# Tuning a nanobody against an Aquitalea DUF4936 protein

The target is a DUF4936 domain-containing protein from Aquitalea.

Target sequence: MISDFALLQSLQTIEESQPMSCELYVYYKICPEQAPLLLPRLRQMQAGLSAHGVQASLLCRQDEAQQDGLHTWMEVYRQVSDARMFTRQLQQALCDCGLDQVLTARHAEWFVPVAGEERQSRRRE

Starting nanobody, numbered sequentially along the chain: EVQLVESGGGLVQAGGSLRLSCVASGITVSKHFLAWYRQPPGNERDWVATIVKGQTYYADSVKGRFTVSRDNAKNTLYLQMNSLEPEDTATYYCWDAQTRIWGQGTLVTVSS

Predicted structure:
Amino acid sequence: MISDFALLQSLQTIEESQPMSCELYVYYKICPEQAPLLLPRLRQMQAGLSAHGVQASLLCRQDEAQQDGLHTWMEVYRQVSDARMFTRQLQQALCDCGLDQVLTARHAEWFVPVAGEERQSRRRE
Amino acid sequence: EVQLVESGGGLVQAGGSLRLSCVASGITVSKHFLAWYRQPPGNERDWVATIVKGQTYYADSVKGRFTVSRDNAKNTLYLQMNSLEPEDTATYYCWDAQTRIWGQGTLVTVSS
Repeated sequence: MISDFALLQSLQTIEESQPMSCELYVYYKICPEQAPLLLPRLRQMQAGLSAHGVQASLLCRQDEAQQDGLHTWMEVYRQVSDARMFTRQLQQALCDCGLDQVLTARHAEWFVPVAGEERQSRRRE
Repeated sequence: EVQLVESGGGLVQAGGSLRLSCVASGITVSKHFLAWYRQPPGNERDWVATIVKGQTYYADSVKGRFTVSRDNAKNTLYLQMNSLEPEDTATYYCWDAQTRIWGQGTLVTVSS
């Protein structure tokens, strides 16, 4: 079972809109004990993905631990020009570093510029 | 039921070696993201080492001295500890990142 099934489903809706620059937001819950296992691998994974002009960052929710002591982390990928290619690259990178085995409940959402704003962001990118 | 049982702790002199075992049931160690943690007396649990997909990772304080490995046939995770220092004194725990289940721990005491 592919842990990024929601990511594949969101791609189907993006294909019809056809904007050239997309953003991907991936979030999940982690417990504090997972952080030293996950953080260096996530940073290494994101560094490798950034080689193709994608801007990656890793965020956490500002508030402290929620119910059950879990924290919310968010991967952000900006300036994605080919969402299908990036989805495959992200899945391969997760498998290569073993994160697919522990981050099984990843929630993924694709965003595109609101119509009309696309030209302005292209100019400054 | 997922269960992790550590063993092999004990008293050892500084400079000595010790091998810890973690026998797993209810999971397959080759398919899981497994780690060793330790809790020094009166302190928080600290990460020690991780093994996933045959790759190993270590905290800076143990690099070069500790080796994590597994035996898939025995469904067991190991921690080989060499050149032990008094600062390595702690209860050592095995942990499965997927199920978030801890073992009960095994005490390692390193004397001067």

All structures and binding effects described here are computed predictions, not measurements.

## Binder positions in CDR3 and CDR2

The first candidate makes the change Gln98Lys in the binder's CDR3, and it is predicted to be helpful. The starting nanobody cannot be placed on the target with confidence, so there are no old contacts to compare. Lys98 adds a positive charge but forms no consistent contact in this model, which leaves the gain unexplained. This candidate becomes the current lead.

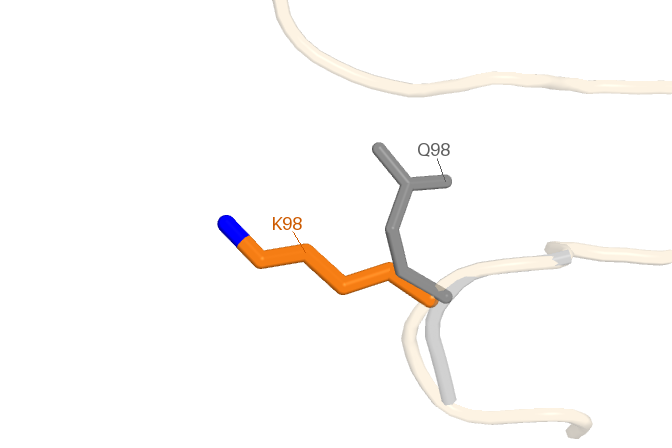
Gln98Lys, with the old binder overlaid on the new pose and no target residue near enough to draw; close-ups show old side chains in gray, new ones in orange and target residues in blue. Here and below, any dashes link polar atoms that lie close in one sampled model; the text follows the consensus of the predictions, so the two can differ.

With Gln55Asn/Tyr57Asp in CDR2, predicted affinity increases. Previously, the binder's Gln55 rested on target Gln101, while its Tyr57 lay against target Leu37, Arg41 and Val102 and hydrogen-bonded to the backbone of Gly98. Now the nanobody shifts, and both new residues engage target Arg41. Asn55 packs against it and hydrogen-bonds to it and to the backbone of target Asp96. Asp57 forms a salt bridge with it and touches target Pro40.

In the new pose, the binder's Phe33 gains target Leu38 and Arg41, and its Ala35 reaches Leu37, although its Lys53 leaves target Gln101. Giving the arginine polar partners plausibly explains the improvement, but neither change can take the credit alone. Both are carried forward.

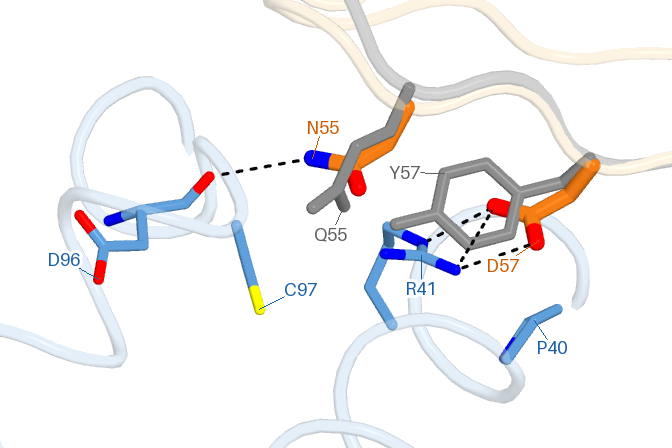
Gln55Asn/Tyr57Asp with target Pro40, Arg41, Asp96 and Cys97, the old binder overlaid on the new pose.

## CDR1 and CDR3 near the target's Leu37 and Gln101

His32Gln, in CDR1, leaves computed binding about level. The binder's His32 has no lasting contact, and the glutamine only grazes target Gln101. The neighboring binder backbone gains hydrogen bonds to Gln101, while some packing on target Leu37 and Leu38 is lost. These effects may cancel, and the lead keeps its histidine.

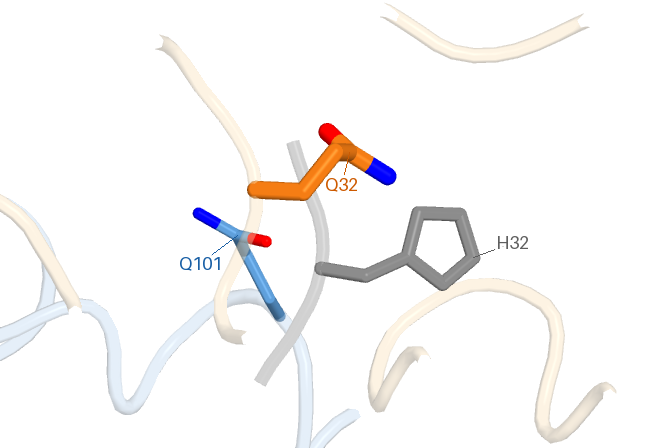
His32Gln beside target Gln101.

One residue along, Phe33Met gives a better predicted binder. The phenylalanine touches target Leu37, Leu38, Arg41 and Val102. Methionine keeps the leucines and the valine but lets go of the arginine, and the binder's Lys53 returns to target Gln101. A flexible, unbranched side chain may fit this hydrophobic patch more comfortably than a rigid ring, without crowding Arg41. The current lead now includes Met33.

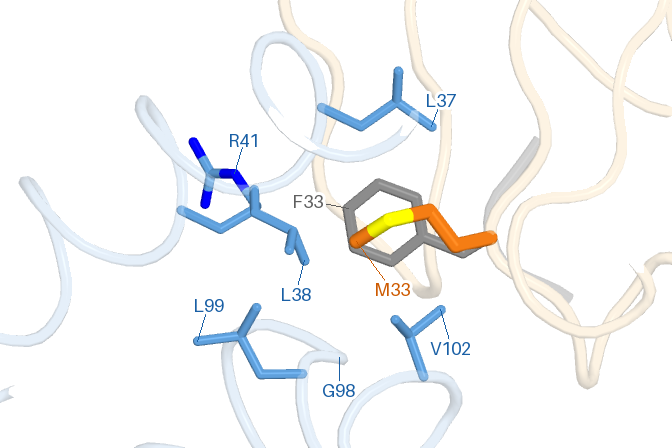
Phe33Met among target Leu37, Leu38, Arg41, Gly98, Leu99 and Val102.

Predicted affinity decreases with Ala97Pro in CDR3. The proline preserves the alanine's backbone hydrogen bond to target Gln34 and adds packing on target Leu37 and Val102, and the CDR1 backbone reaches target Gln101. However, the binder's Ala35 and Tyr37 come off Leu37, and its Met33 comes off Leu38. Proline's rigid ring may unsettle the surrounding fit, though His32Gln tolerates some similar losses, so the explanation is incomplete. Ala97 stays.

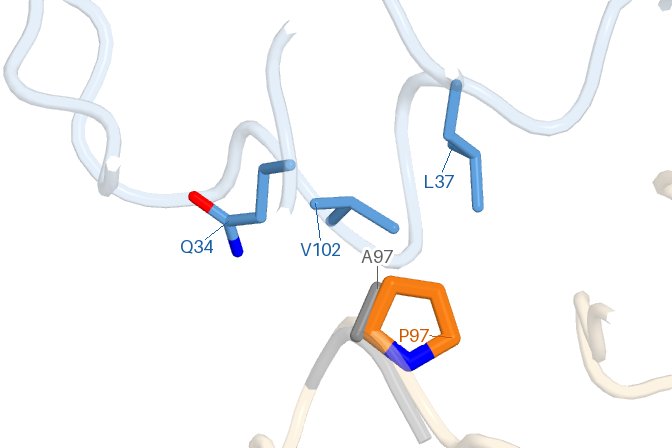
Ala97Pro with target Gln34, Leu37 and Val102.

The CDR1 change Ser30Gly is predicted to be harmless, with no benefit either. Serine and glycine both just brush target Gln101, suggesting that the hydroxyl contributes little. The lead is unchanged.

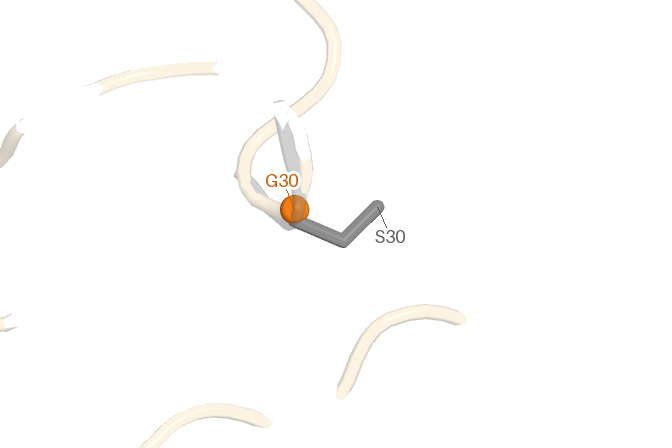
Ser30Gly, with no target residue close enough to be drawn.

## CDR2 and the neighboring binding surface

Computed binding holds steady with Asn55Met in CDR2. Methionine cannot reproduce the asparagine's side-chain hydrogen bonds to target Arg41 and the Asp96 backbone, but it still lies against Arg41 and also touches target Cys97. Elsewhere, the binder's His32 backbone bonds to target Gln101, and its Ala97 meets target Val102. New packing may make up for the lost polar contacts, which therefore do not appear essential. Asn55 is retained.

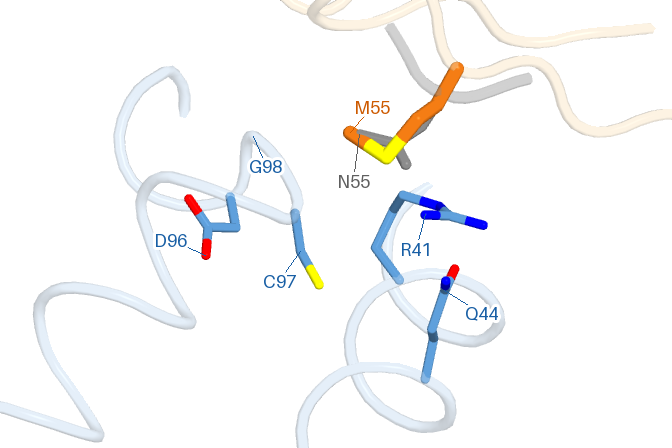
Asn55Met with target Arg41, Gln44, Asp96, Cys97 and Gly98.

Ala35Tyr/Lys53Asn, spanning CDR1 and CDR2, is a much poorer predicted binder. In the lead, the small Ala35 sits against target Leu37. Lys53 forms a salt bridge with target Asp100, hydrogen-bonds to the backbone of target Cys95, and lies along target Gly98 and Gln101. The short, neutral Asn53 offers only a hydrogen bond to Gln101.

Tyr35 still touches Leu37 and bonds to target Gln34, but the pose moves: the binder's Met33 loses both target leucines, and its Tyr37 loses Leu37. New contacts with target Arg41 and Glu33 do not rescue the design. Extra bulk at 35, lost charge at 53, or both could be responsible, and neither change is adopted.

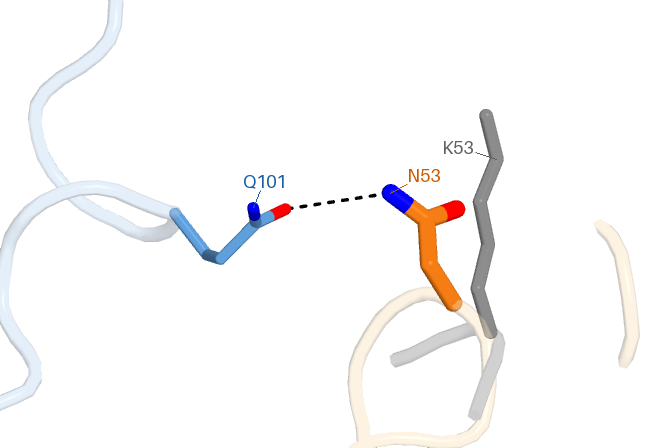
Lys53Asn with target Gln101, the old binder overlaid on the new pose.

Trp95Asn, at the base of CDR3, has little effect on predicted affinity. The tryptophan spreads across target Cys31, Glu33, Gln34 and Leu37, whereas the asparagine holds no stable contact. Meanwhile, CDR1 trades some packing on target Leu37, Leu38 and Val102 for contact with target Gly98 and backbone hydrogen bonds to Gln101. That adjustment may compensate, and it shows that a large footprint need not make a residue indispensable in the model. The lead keeps Trp95.

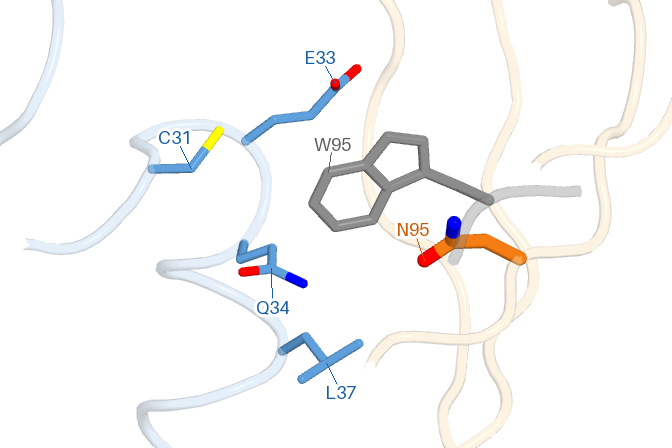
Trp95Asn with target Cys31, Glu33, Gln34 and Leu37.

Computed binding goes down sharply with Asp57Glu in CDR2. Aspartate rests on target Pro40 and forms the salt bridge with Arg41, but glutamate hardly reaches either. The binder's Asn55 also loses its packing on Arg41 and its bond to the target's Asp96 backbone, despite new CDR3 contacts elsewhere. Since the charge is the same, the likely problem is geometry: an extra methylene puts the carboxylate out of position. Asp57 remains.

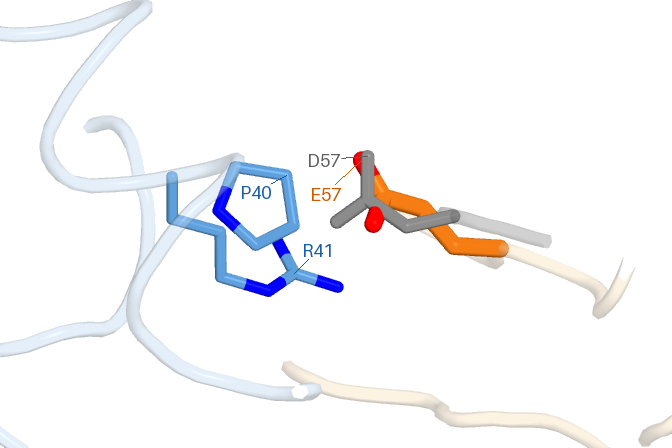
Asp57Glu with target Pro40 and Arg41.

Arg100Tyr in CDR3 is predicted to be neutral. Both side chains lean on Cys31, in a target loop, and the binder's Asn55 picks up a hydrogen bond to the backbone of target Cys97. The contact at binder position 100 apparently does not need a positive charge. The current lead stands.

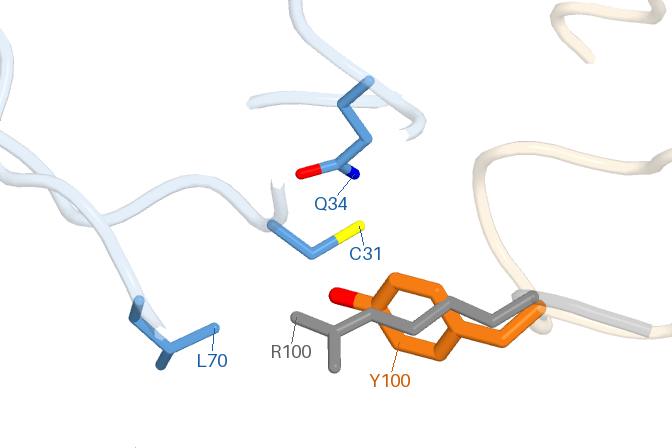
Arg100Tyr with target Cys31, Gln34 and Leu70.

## Across the three binding loops

Met33Phe/Asn55Gln restores two starting residues, and predicted affinity decreases steeply. Compared with methionine, the binder's Phe33 keeps target Leu37 and Val102, loses Leu38, and presses on Arg41 and Gly98. Gln55 still packs on and hydrogen-bonds to Arg41, but lacks the asparagine's bond to the target's Asp96 backbone. The salt bridge from binder Lys53 to target Asp100 also disappears.

The earlier single change already favors methionine over phenylalanine, and glutamine may add to the penalty. Length alone, or the missing Asp96 bond, is an unlikely reason, since Met55 is tolerated. The pair is dropped.

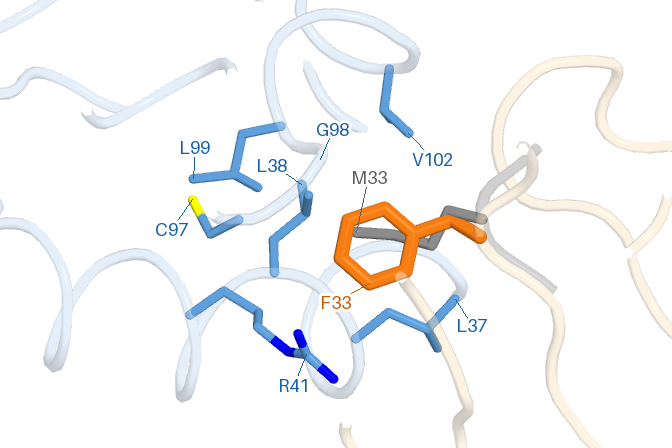
Met33Phe among target Leu37, Leu38, Arg41, Gly98 and Val102.

The candidate Ser30Thr/Trp95Gln is about as good a predicted binder as the current lead. In CDR1, Thr30 gives up the serine's faint contact with target Gln101. In CDR3, Gln95 replaces the tryptophan's broad packing with a light touch on target Gln34. CDR1 adjusts toward target Gly98 and Gln101 just as it does with Trp95Asn, supporting the idea that the interface can compensate for the missing ring. Neither change is kept.

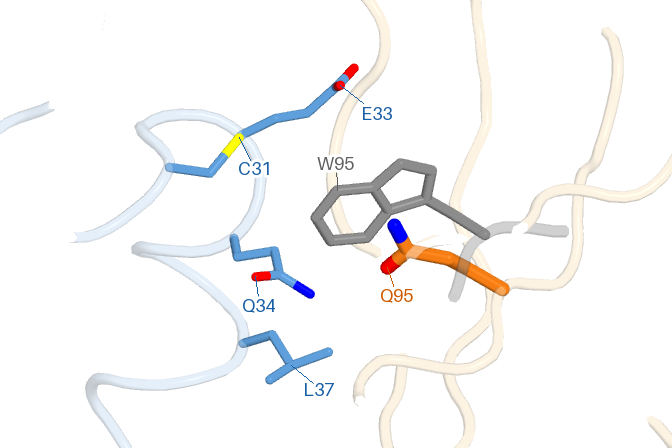
Trp95Gln with target Cys31, Glu33, Gln34 and Leu37.

Asp57Ser in CDR2 is predicted to be very harmful. Serine hydrogen-bonds to target Arg41, but the salt bridge and the packing on target Pro40 are gone, and the binder's Asn55 no longer packs against the arginine. New contacts with target Gln101 and Gln34 do not offset this. Together with the glutamate result, this suggests that the position needs both a negative charge and a short reach. The lead keeps Asp57.

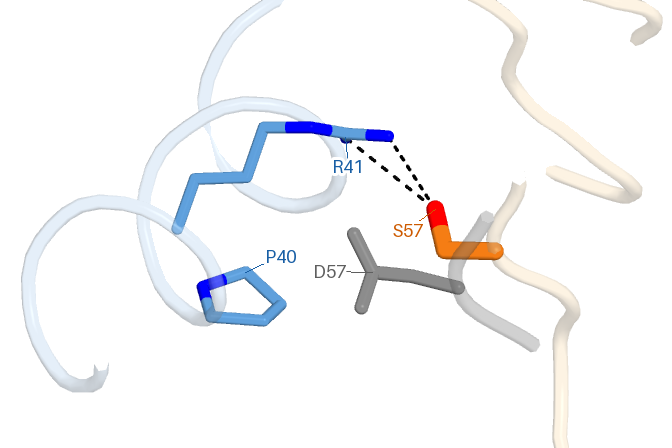
Asp57Ser with target Pro40 and Arg41.

For Met33Ile/Lys53Arg, in CDR1 and CDR2, computed binding goes far down. Ile33 retains target Val102 but misses Leu37 and Leu38, perhaps because its branched side chain is shorter than methionine's. Arg53 keeps the lysine's contacts with target Cys95, Gly98 and Asp100, losing only Gln101. The binder's Asn55 also loses its hydrogen bonds to target Arg41 and Asp96. The thinner hydrophobic packing is a plausible cause, but arginine's bulk could contribute, and the two are not tested separately. Both are discarded.

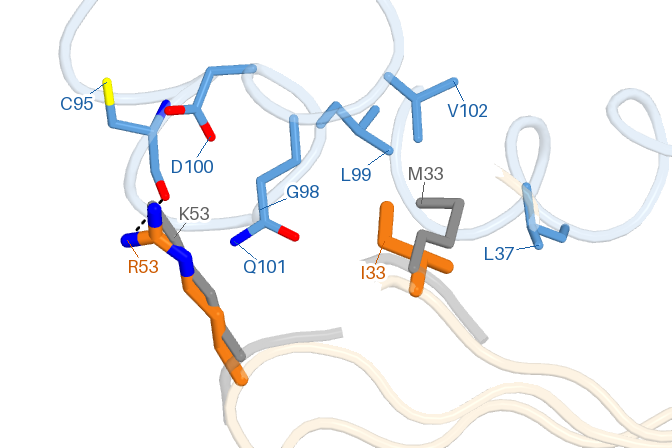
Met33Ile/Lys53Arg with target Leu37, Cys95, Gly98, Asp100, Gln101 and Val102.

With Ser30Asp/Thr56Ser, predicted affinity stays much the same. In CDR1, Asp30 skims target Gln101 as the serine does. In CDR2, neither threonine nor serine at 56 makes a steady contact. These side chains seem too peripheral to matter much, and the lead is unchanged.

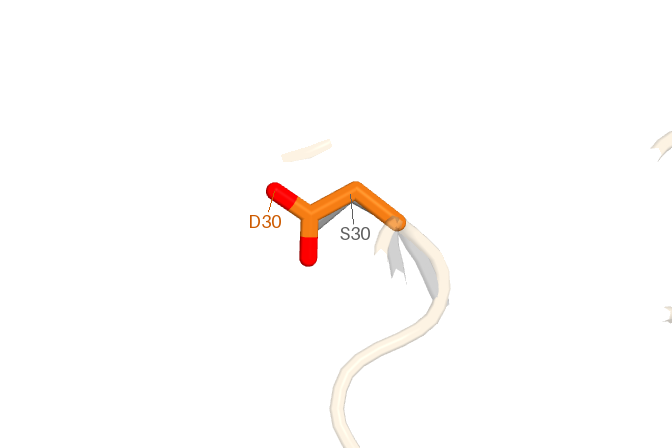
Ser30Asp, with no target residue near enough to be shown.

## The whole interface

The best design carries Phe33Met/Gln55Asn/Tyr57Asp/Gln98Lys. It is a far better predicted binder than the starting nanobody, and its interface is modelled with confidence.

Final sequence: EVQLVESGGGLVQAGGSLRLSCVASGITVSKHMLAWYRQPPGNERDWVATIVKGNTDYADSVKGRFTVSRDNAKNTLYLQMNSLEPEDTATYYCWDAKTRIWGQGTLVTVSS

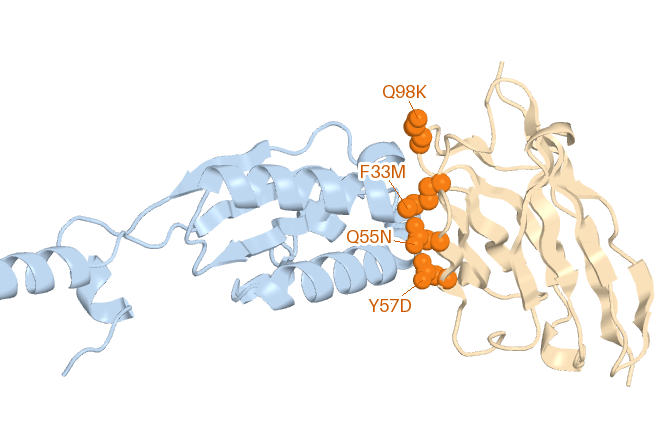
The final complex, with the target in pale blue, the binder in pale orange and the side chains that differ from the start as orange spheres.

The predictions favor a binder that covers the target's helical hydrophobic patch of Leu37, Leu38 and Val102 and engages the charged residues beside it. At binder position 33, flexible methionine suits the patch better than phenylalanine. The binder's Ala35, Tyr37, Trp47, Thr50 and Trp95 complete the packing around target Leu37.

The clearest preference is for aspartate at binder position 57, whose short, acidic side chain pairs with target Arg41. Next to it, position 55 accepts asparagine or methionine. The binder's Lys53 pairs with target Asp100 and looks worth keeping, although it is only ever changed alongside another residue. Its Lys98 is also favored and touches target Gln101 in the final model, but the reason for its benefit remains uncertain.

Binder positions 30, 32, 56, 95 and 100 tolerate the substitutions tried, without a predicted gain. The predictions argue against glutamate or serine at 57, proline at 97, and the combinations Ala35Tyr/Lys53Asn, Met33Phe/Asn55Gln and Met33Ile/Lys53Arg. Above all, they favor keeping a short carboxylate against the target's Arg41 and an adaptable hydrophobic side chain on the neighboring leucines.